Student: The target is a LuxR-family transcriptional regulator from the Terrabacteria group. Its site is a β-strand edge flanked by helices and loops.

The target sequence is: MVLMDLRLGPGLSGVETTRRLLTLRPVPRVLVVTNHDTDADILAAIEAGASGYLLKDTPPTELIAAVHAAAAGESALSPMVATRLMSRMRAPADAVLTAREIDVLVEVAAGHSNREIAKRLLLSEMTVKSHLVHIFSKLGVRSRTAAVDRARRDGLIG

The starting 74-residue minibinder is: SREEAEEVIDKIVSVVAKLFRGDKTVIEVYNEGDTLVVVFRTGDDPIIFIAPEDDKELKRILKEVIKQLKKEAQ

The predicted pose of the binder on its target:
Amino acid sequence: MVLMDLRLGPGLSGVETTRRLLTLRPVPRVLVVTNHDTDADILAAIEAGASGYLLKDTPPTELIAAVHAAAAGESALSPMVATRLMSRMRAPADAVLTAREIDVLVEVAAGHSNREIAKRLLLSEMTVKSHLVHIFSKLGVRSRTAAVDRARRDGLIG
Amino acid sequence: SREEAEEVIDKIVSVVAKLFRGDKTVIEVYNEGDTLVVVFRTGDDPIIFIAPEDDKELKRILKEVIKQLKKEAQ
């Protein structure tokens, strides 16, 4: 059994490490334990073949129970993680951000100006502004700060 | 860089592969760059923990988990 933190340090991907570990024979069971809780990271870990996903704020007694369950071949998803996965699957199609809109929103969350975002994404400033209008409409917000807060609560960005 | 990250991941995977081949060691600790690898063995199957070395909350949780598992092994 491997307990894996998805944040292993600068440039180190716990998801990629999990994927490579699951190529071993005999195949280890991987239980993810992290405070990195975006829906994309959770889905990537499950798609890589993780046996479970828990947050670091899980009580130690519950963590030990999850370790025993995963060792016995059971799935170990915390109720919070399971709820977030189900919420993601039920999101309305008209509220779904495009891949490009996610790219723009990630840059906004990093504190970049529209000019910087345009340069980084090889877009015009006008195109960046257009994406932001659509992002604000889809998220039901009116500001960059609110967009970042809403997207983090919804698990669309980290 | 990406090449440096892949090299660290390869080393971690290699350590894990070696440890799954059977060992009598109860607890072992390895450092691979900024990544901590802790092995805990109470039976045939090891429990291997992989986390950032600088994660104080995770180290605290790990100590408590090891303490409780040692009690169960007595």

Tutor: Every structure and outcome we discuss is computed, not measured in a laboratory. Each mutant is built on the best design so far, the parent sequence, and compared with it. Swaps are always in the binder.

Student: Phe20, in the first helix, rests against target Pro28. Does Phe20→Gln make the binder less effective?

Tutor: No, it is predicted to be more effective. Gln20 still touches target Pro28 and adds a hydrogen bond to the backbone of target Pro26, so its amide probably suits this loop better than a nonpolar ring. This mutant becomes the parent sequence.

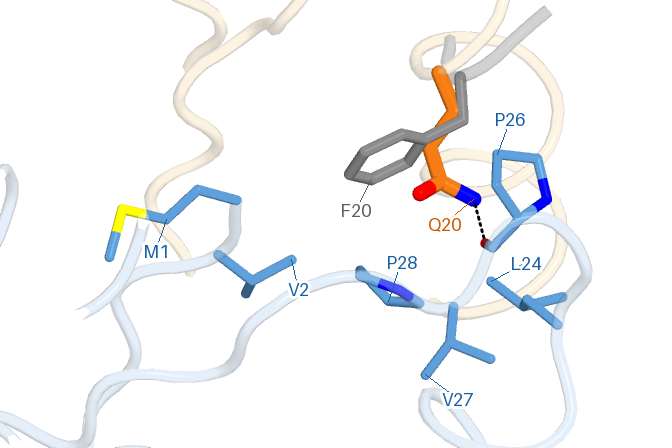
Phe20→Gln near target Pro26 and Pro28, with the old side chain gray, the new one orange and target residues blue. Each close-up shows one of several predicted models, with close polar atoms joined by dashes; a bond that most other predictions lack is treated as absent in the text.

Student: Loop residue Asp44 has no steady contact with the target. Is Asp44→Leu predicted to be an improvement?

Tutor: No, roughly equal. Leucine finds no partner either, which may be why, and the parent sequence stays.

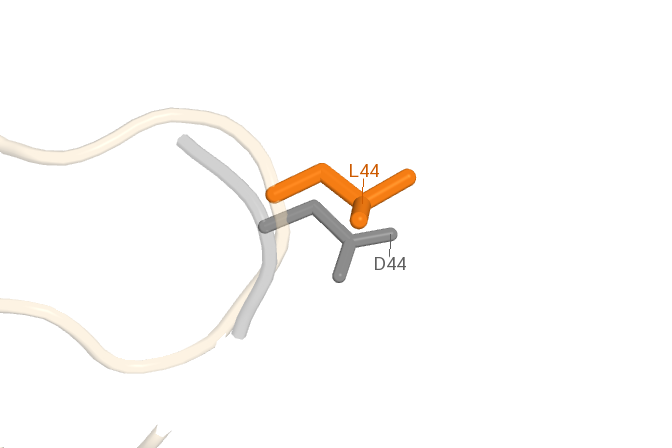
Asp44→Leu, with no target residue near enough to draw.

Student: Val13 touches target Arg20, Leu21 and Leu24. Ile48 pairs with the target strand and touches its Val2, while Glu72 hydrogen-bonds to target His68. What does Val13→Trp/Ile48→Phe/Glu72→Arg do to binding?

Tutor: Predicted binding is greatly reduced, and the binder cannot be placed reliably. The larger rings may crowd a close-fitting surface, but no single swap can be blamed.

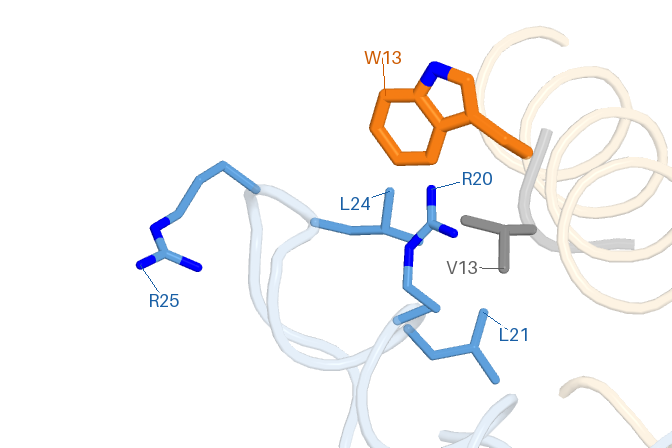
Val13→Trp beside target Arg20, Leu21 and Leu24.

Student: Ile9 lies against target Leu12, Thr17 and Arg20, and Gln20 meets target Pro26 and Pro28. With Ile9→Glu/Gln20→Leu, does the binder hold on any differently?

Tutor: Not really; the modelled hold is about the same, so neither swap is kept. Leu20 still touches target Pro28 but loses the hydrogen bond, and binder Val16 leaves target Leu24. Binder Glu9 and Arg2 bond to the backbone of target Ser13 and Gly11 respectively, though Arg2 also nears the like-charged target Arg20. Gains and losses may cancel.

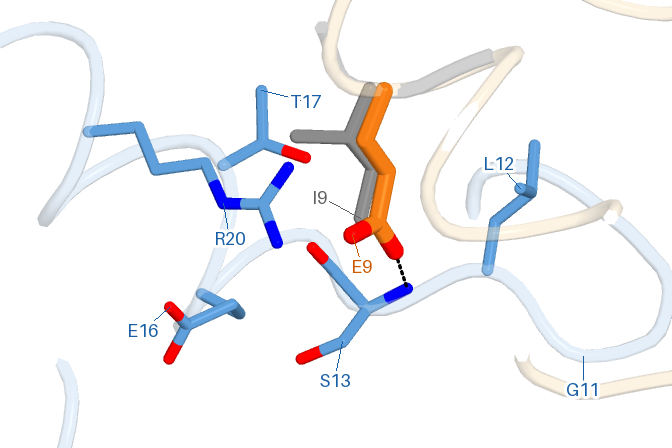
Ile9→Glu near target Leu12, Ser13, Thr17 and Arg20.

Student: Leu36, in the second strand, has no regular target partner, and Leu58, in the second helix, touches target Lys56. Is Leu36→Ala/Leu58→Met less effective?

Tutor: No, more effective in the prediction, and both swaps are carried forward. Met58 reaches target Leu3 and Met4, while Ala36 stays out of contact. Flexible methionine may fit that nonpolar patch better, although its effect is not isolated.

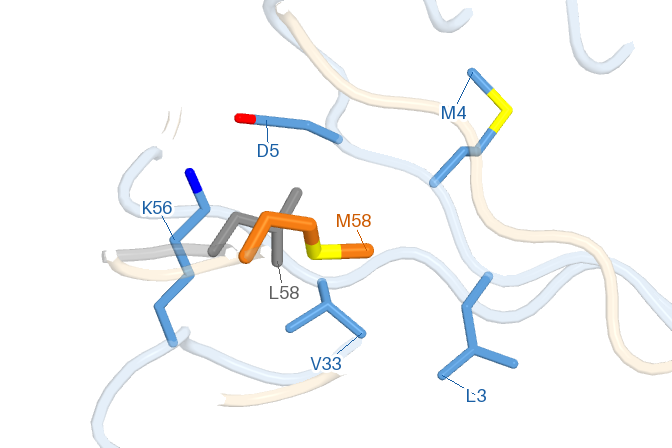
Leu58→Met among target Leu3, Met4, Val33 and Lys56.

Student: Val65, also in the second helix, sits against target Leu63 and Ile64. Is Val65→Gln expected to improve on the parent sequence?

Tutor: No, it is a step backward, with no dependable bound arrangement. Burying a polar amide against those hydrocarbon side chains is probably costly.

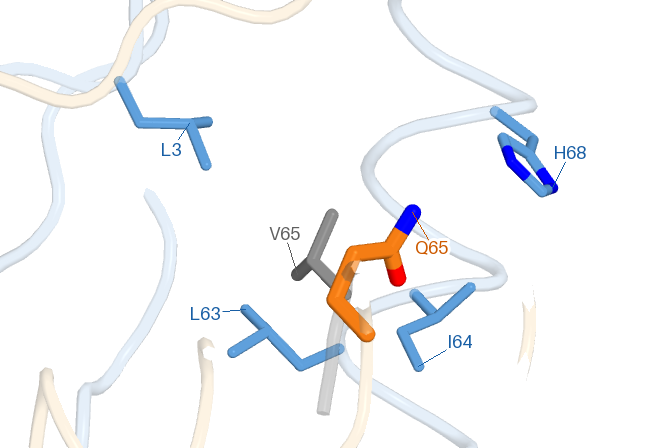
Val65→Gln near target Leu63, Ile64 and His68.

Student: Ile9 contacts target Thr17 and Arg20, Ala51 grazes target Asp5 and Leu8, and Glu57 hydrogen-bonds to target Asn35 and touches target Lys56. What is the consequence of Ile9→Lys/Ala51→Gln/Glu57→Gln?

Tutor: Reduced binding, as computed. Lys9 touches target Leu12 and Thr17, Gln51 remains marginal, and Gln57 keeps target Lys56 but loses the hydrogen bond. Binder Pro52 also leaves target Arg7, and binder Met58 leaves target Leu3. These scattered losses may add up.

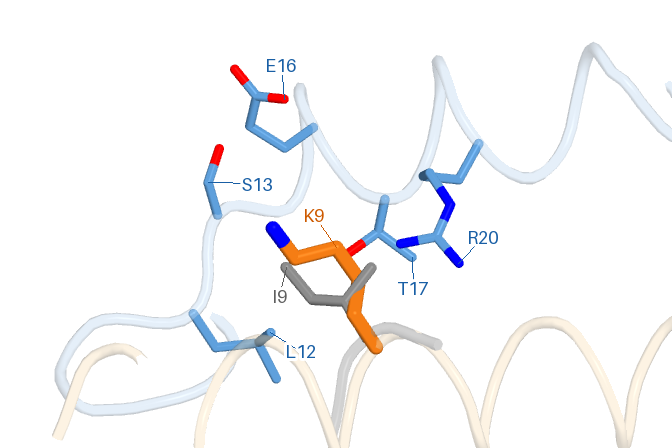
Ile9→Lys beside target Leu12, Thr17 and Arg20.

Student: Val8 touches target Leu12, Ile47 touches target Met1, and Glu57 meets target Asn35 and Lys56. Does Val8→Ala/Ile47→Val/Glu57→Lys change the hold?

Tutor: Not appreciably in the prediction, so the parent sequence stands. Ala8 still reaches target Leu12, Val47 only brushes the target strand, and Lys57 keeps just target Lys56. Binder Ile9 gains target Glu16. The lost contacts seem dispensable or compensated.

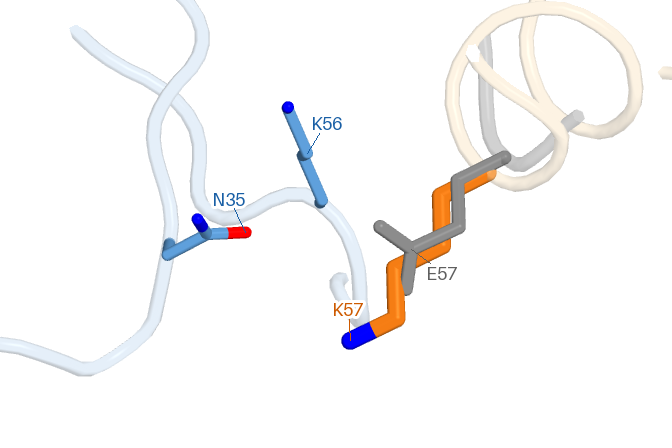
Glu57→Lys near target Asn35 and Lys56.

Student: Phe49 lies on target Leu3, Arg60 bonds to the backbone of target Lys56, and Glu64 touches target Pro60. Does Phe49→Ser/Arg60→Tyr/Glu64→Arg make the binder less effective?

Tutor: Yes, far less by prediction, and no convincing complex emerges. Removing the ring from target Leu3 is a plausible cause, but the helix swaps could matter too.

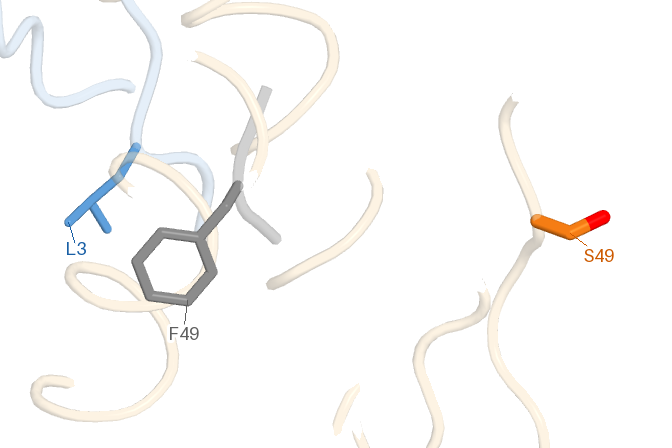
Phe49→Ser beside target Leu3, laid onto the parent sequence's pose.

Student: Arg21, in the first helix, makes no lasting target contact. Is Arg21→Leu a predicted improvement?

Tutor: No, a large step backward, leaving the binder's placement uncertain. The interface contacts do not explain this.

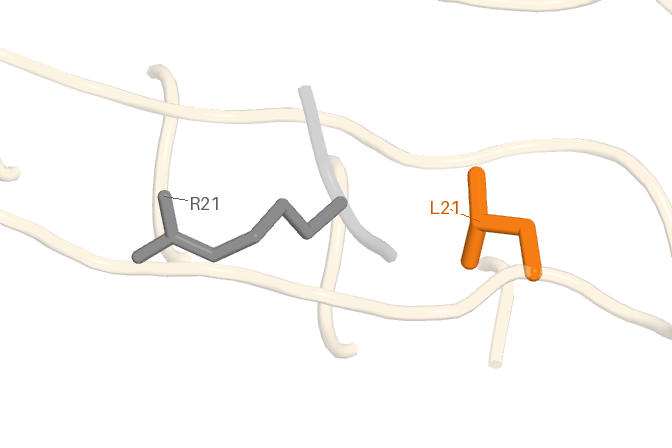
Arg21→Leu laid onto the parent sequence's pose, with no target residue close enough to show.

Student: Thr35 bonds to the backbone of target Leu8. Ile50 pairs with the target strand and nestles against target Val2, Met4 and Leu8, while Ile61 touches target Lys56 and Leu63. How would you summarise Thr35→Met/Ile50→Trp/Ile61→Thr?

Tutor: Sharply reduced predicted binding, without a trustworthy pose. Methionine lacks the hydroxyl, tryptophan may be too bulky, and threonine offers less nonpolar surface. Any of these could contribute.

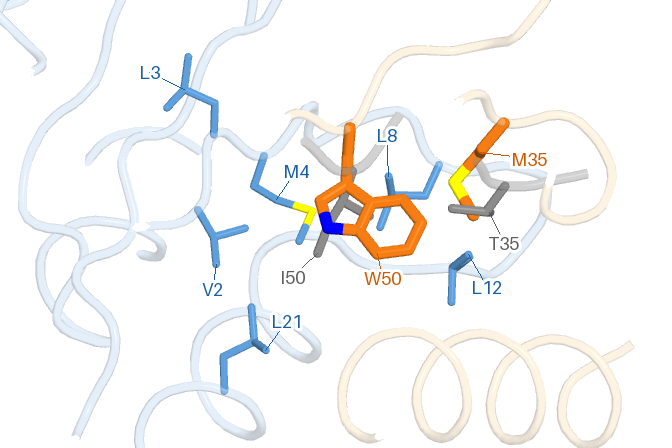
Ile50→Trp and Thr35→Met near target Val2, Met4 and Leu8.

Student: Val8, in the first helix, touches target Leu12, whereas Val38 and Asp44 have no steady target partners. With Val8→Thr/Val38→His/Asp44→Leu, is the hold any different?

Tutor: Yes, it is predicted to hold on better, and all three enter the parent sequence. Thr8 keeps target Leu12, His38 and Leu44 stay out of contact, and binder Ile48 loses target Val2. That leaves the gain unexplained, and Asp44→Leu alone makes little difference in the earlier mutant.

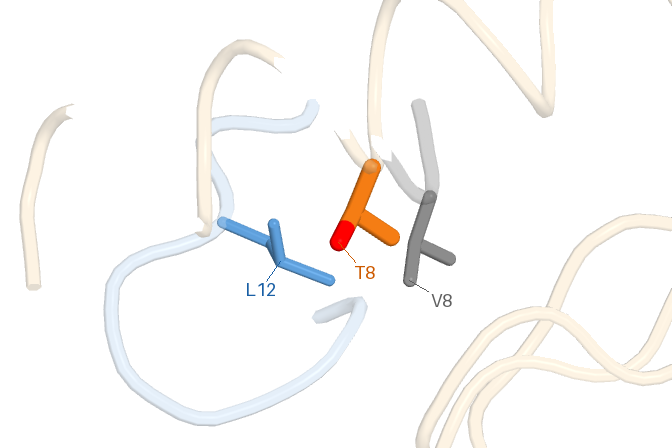
Val8→Thr beside target Leu12.

Student: In the third strand, Ile50 makes backbone hydrogen bonds with target Leu3 and Asp5, and Ala51 skims target Asp5 and Leu8. Is Ile50→Tyr/Ala51→Pro less effective?

Tutor: Yes, it is expected to be much less effective, and its position on the target is unresolved. Tyrosine may overfill isoleucine's space, as tryptophan might, while proline lacks a backbone NH and can distort a strand.

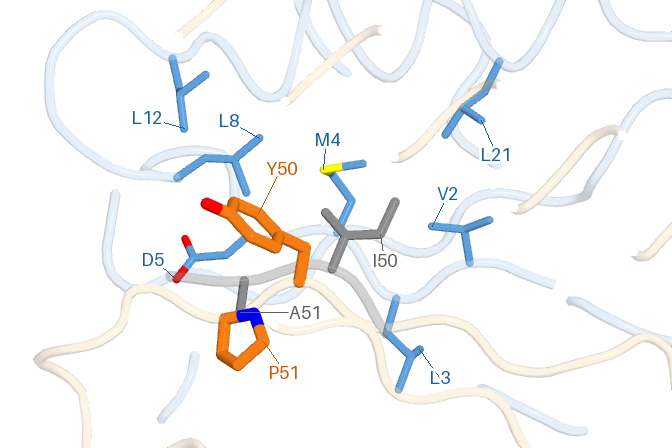
Ile50→Tyr/Ala51→Pro near target Leu3, Met4, Asp5 and Leu8.

Student: Ile9 now rests on target Glu16, Thr17 and Arg20. Is Ile9→Asp predicted to improve on the parent sequence?

Tutor: No, it is a major step backward, with no reliable docking. Charge alone seems insufficient to explain it, since glutamate is tolerated alongside Gln20→Leu. Shorter aspartate may lose the packing without reaching a compensating hydrogen bond, and it suits helices less well.

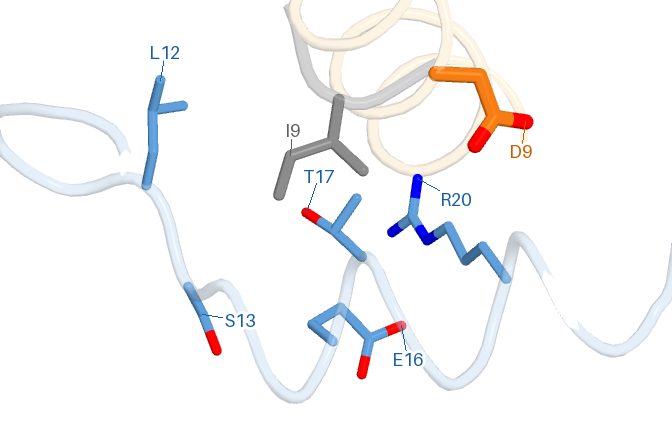
Ile9→Asp laid onto the parent sequence's pose, near target Glu16, Thr17 and Arg20.

Student: Loop residue Pro46 shares a backbone hydrogen bond with target Met1, and Arg60 bonds to the backbone of target Lys56. What follows from Pro46→Ser/Arg60→Pro?

Tutor: Reduced binding in the prediction. Ser46 keeps its bond, but the new proline has no steady contact and may disturb the second helix. Binder Met58 loses target Met4, although binder Ile47 and Ile48 gain target Met1 and Val2 respectively.

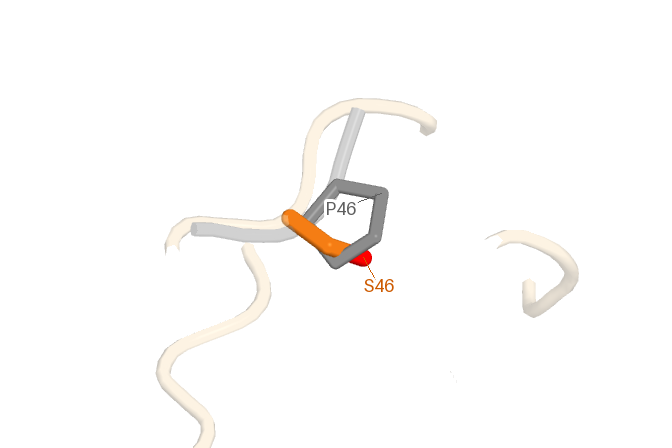
Pro46→Ser, with no target residue within drawing range.

Student: Phe49, in the third strand, leans on target Leu3. Does Phe49→Tyr alter the hold?

Tutor: Yes, it is predicted to hold on far better, and it becomes the parent sequence. Tyr49 stays on target Leu3. Binder Thr35, Ile48 and Leu62 gain packing against target Leu8, Val2 and Leu3 respectively, while binder Glu57 loses its contacts and Met58 leaves target Met4. The added hydroxyl has no evident target partner, so the benefit may come from the interface resettling.

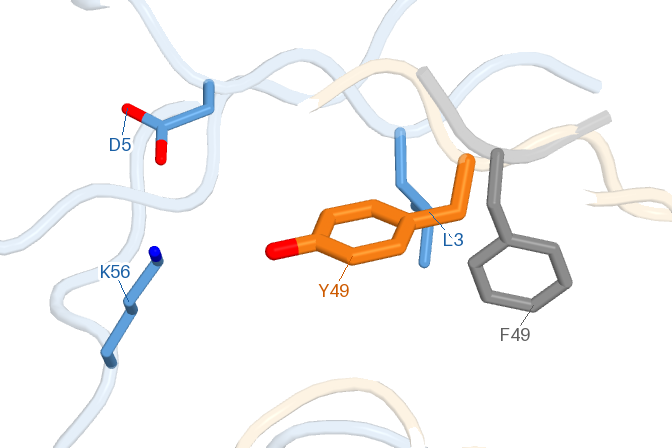
Phe49→Tyr near target Leu3, Asp5 and Lys56.

Student: Loop residue Thr25 lacks a steady target contact, Thr35 touches and hydrogen-bonds to target Leu8, and Ile47 touches target Leu3. Is Thr25→Val/Thr35→Val/Ile47→Val less effective?

Tutor: Yes, far less as modelled, with no clear bound position. Valine resembles threonine in shape but cannot make its side-chain hydrogen bond. Ile47→Val is tolerated in an earlier combination, which points tentatively to the threonine swaps.

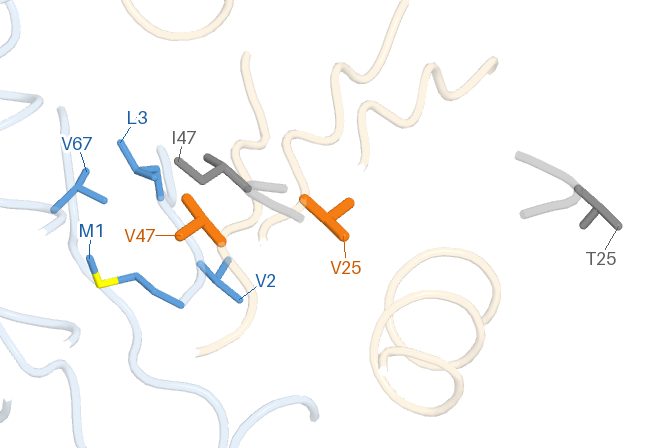
Ile47→Val and Thr25→Val, with target Met1, Val2, Leu3 and Val67.

Student: Which design is best overall?

Tutor: The one carrying Val8→Thr/Phe20→Gln/Leu36→Ala/Val38→His/Asp44→Leu/Phe49→Tyr/Leu58→Met. It is predicted to bind far better than the start, with a confidently modelled interface.

Its sequence is: SREEAEETIDKIVSVVAKLQRGDKTVIEVYNEGDTAVHVFRTGLDPIIYIAPEDDKEMKRILKEVIKQLKKEAQ

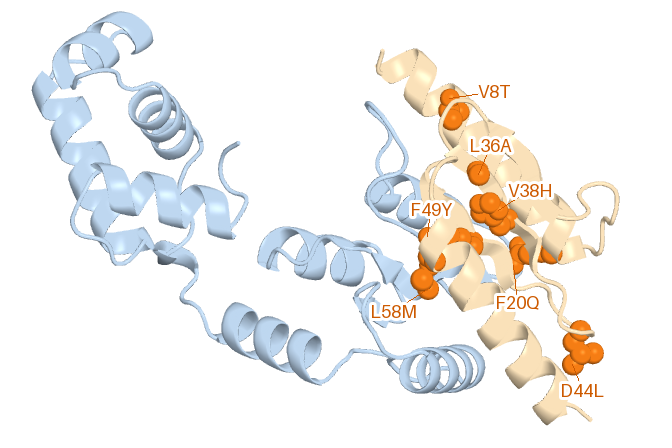
The final complex, with the target pale blue, the binder pale orange and side chains that differ from the start as orange spheres.

Student: So what does this target want from a binder?

Tutor: The predictions favor backbone pairing of binder positions 46, 48 and 50 with target Met1, Leu3 and Asp5, with isoleucines at 48 and 50 and tyrosine at 49. Nearby, binder Thr35 supplies a hydrogen bond to target Leu8.

On one flank, they favor binder Ile9 and Val13 against the helix bearing target Arg20, which forms a salt bridge with binder Asp10, and glutamine at 20 to reach the target's loop backbone. On the other, they favor nonpolar side chains such as binder Met58 and Val65.

They disfavor aspartate at binder position 9, glutamine at 65 and leucine at 21, even though 21 makes no steady contact. Less certainly, because those swaps come in groups, they argue against bulky rings at 13, 48 and 50, proline at 51 or 60, and losing the ring at 49 or the hydroxyl at 35.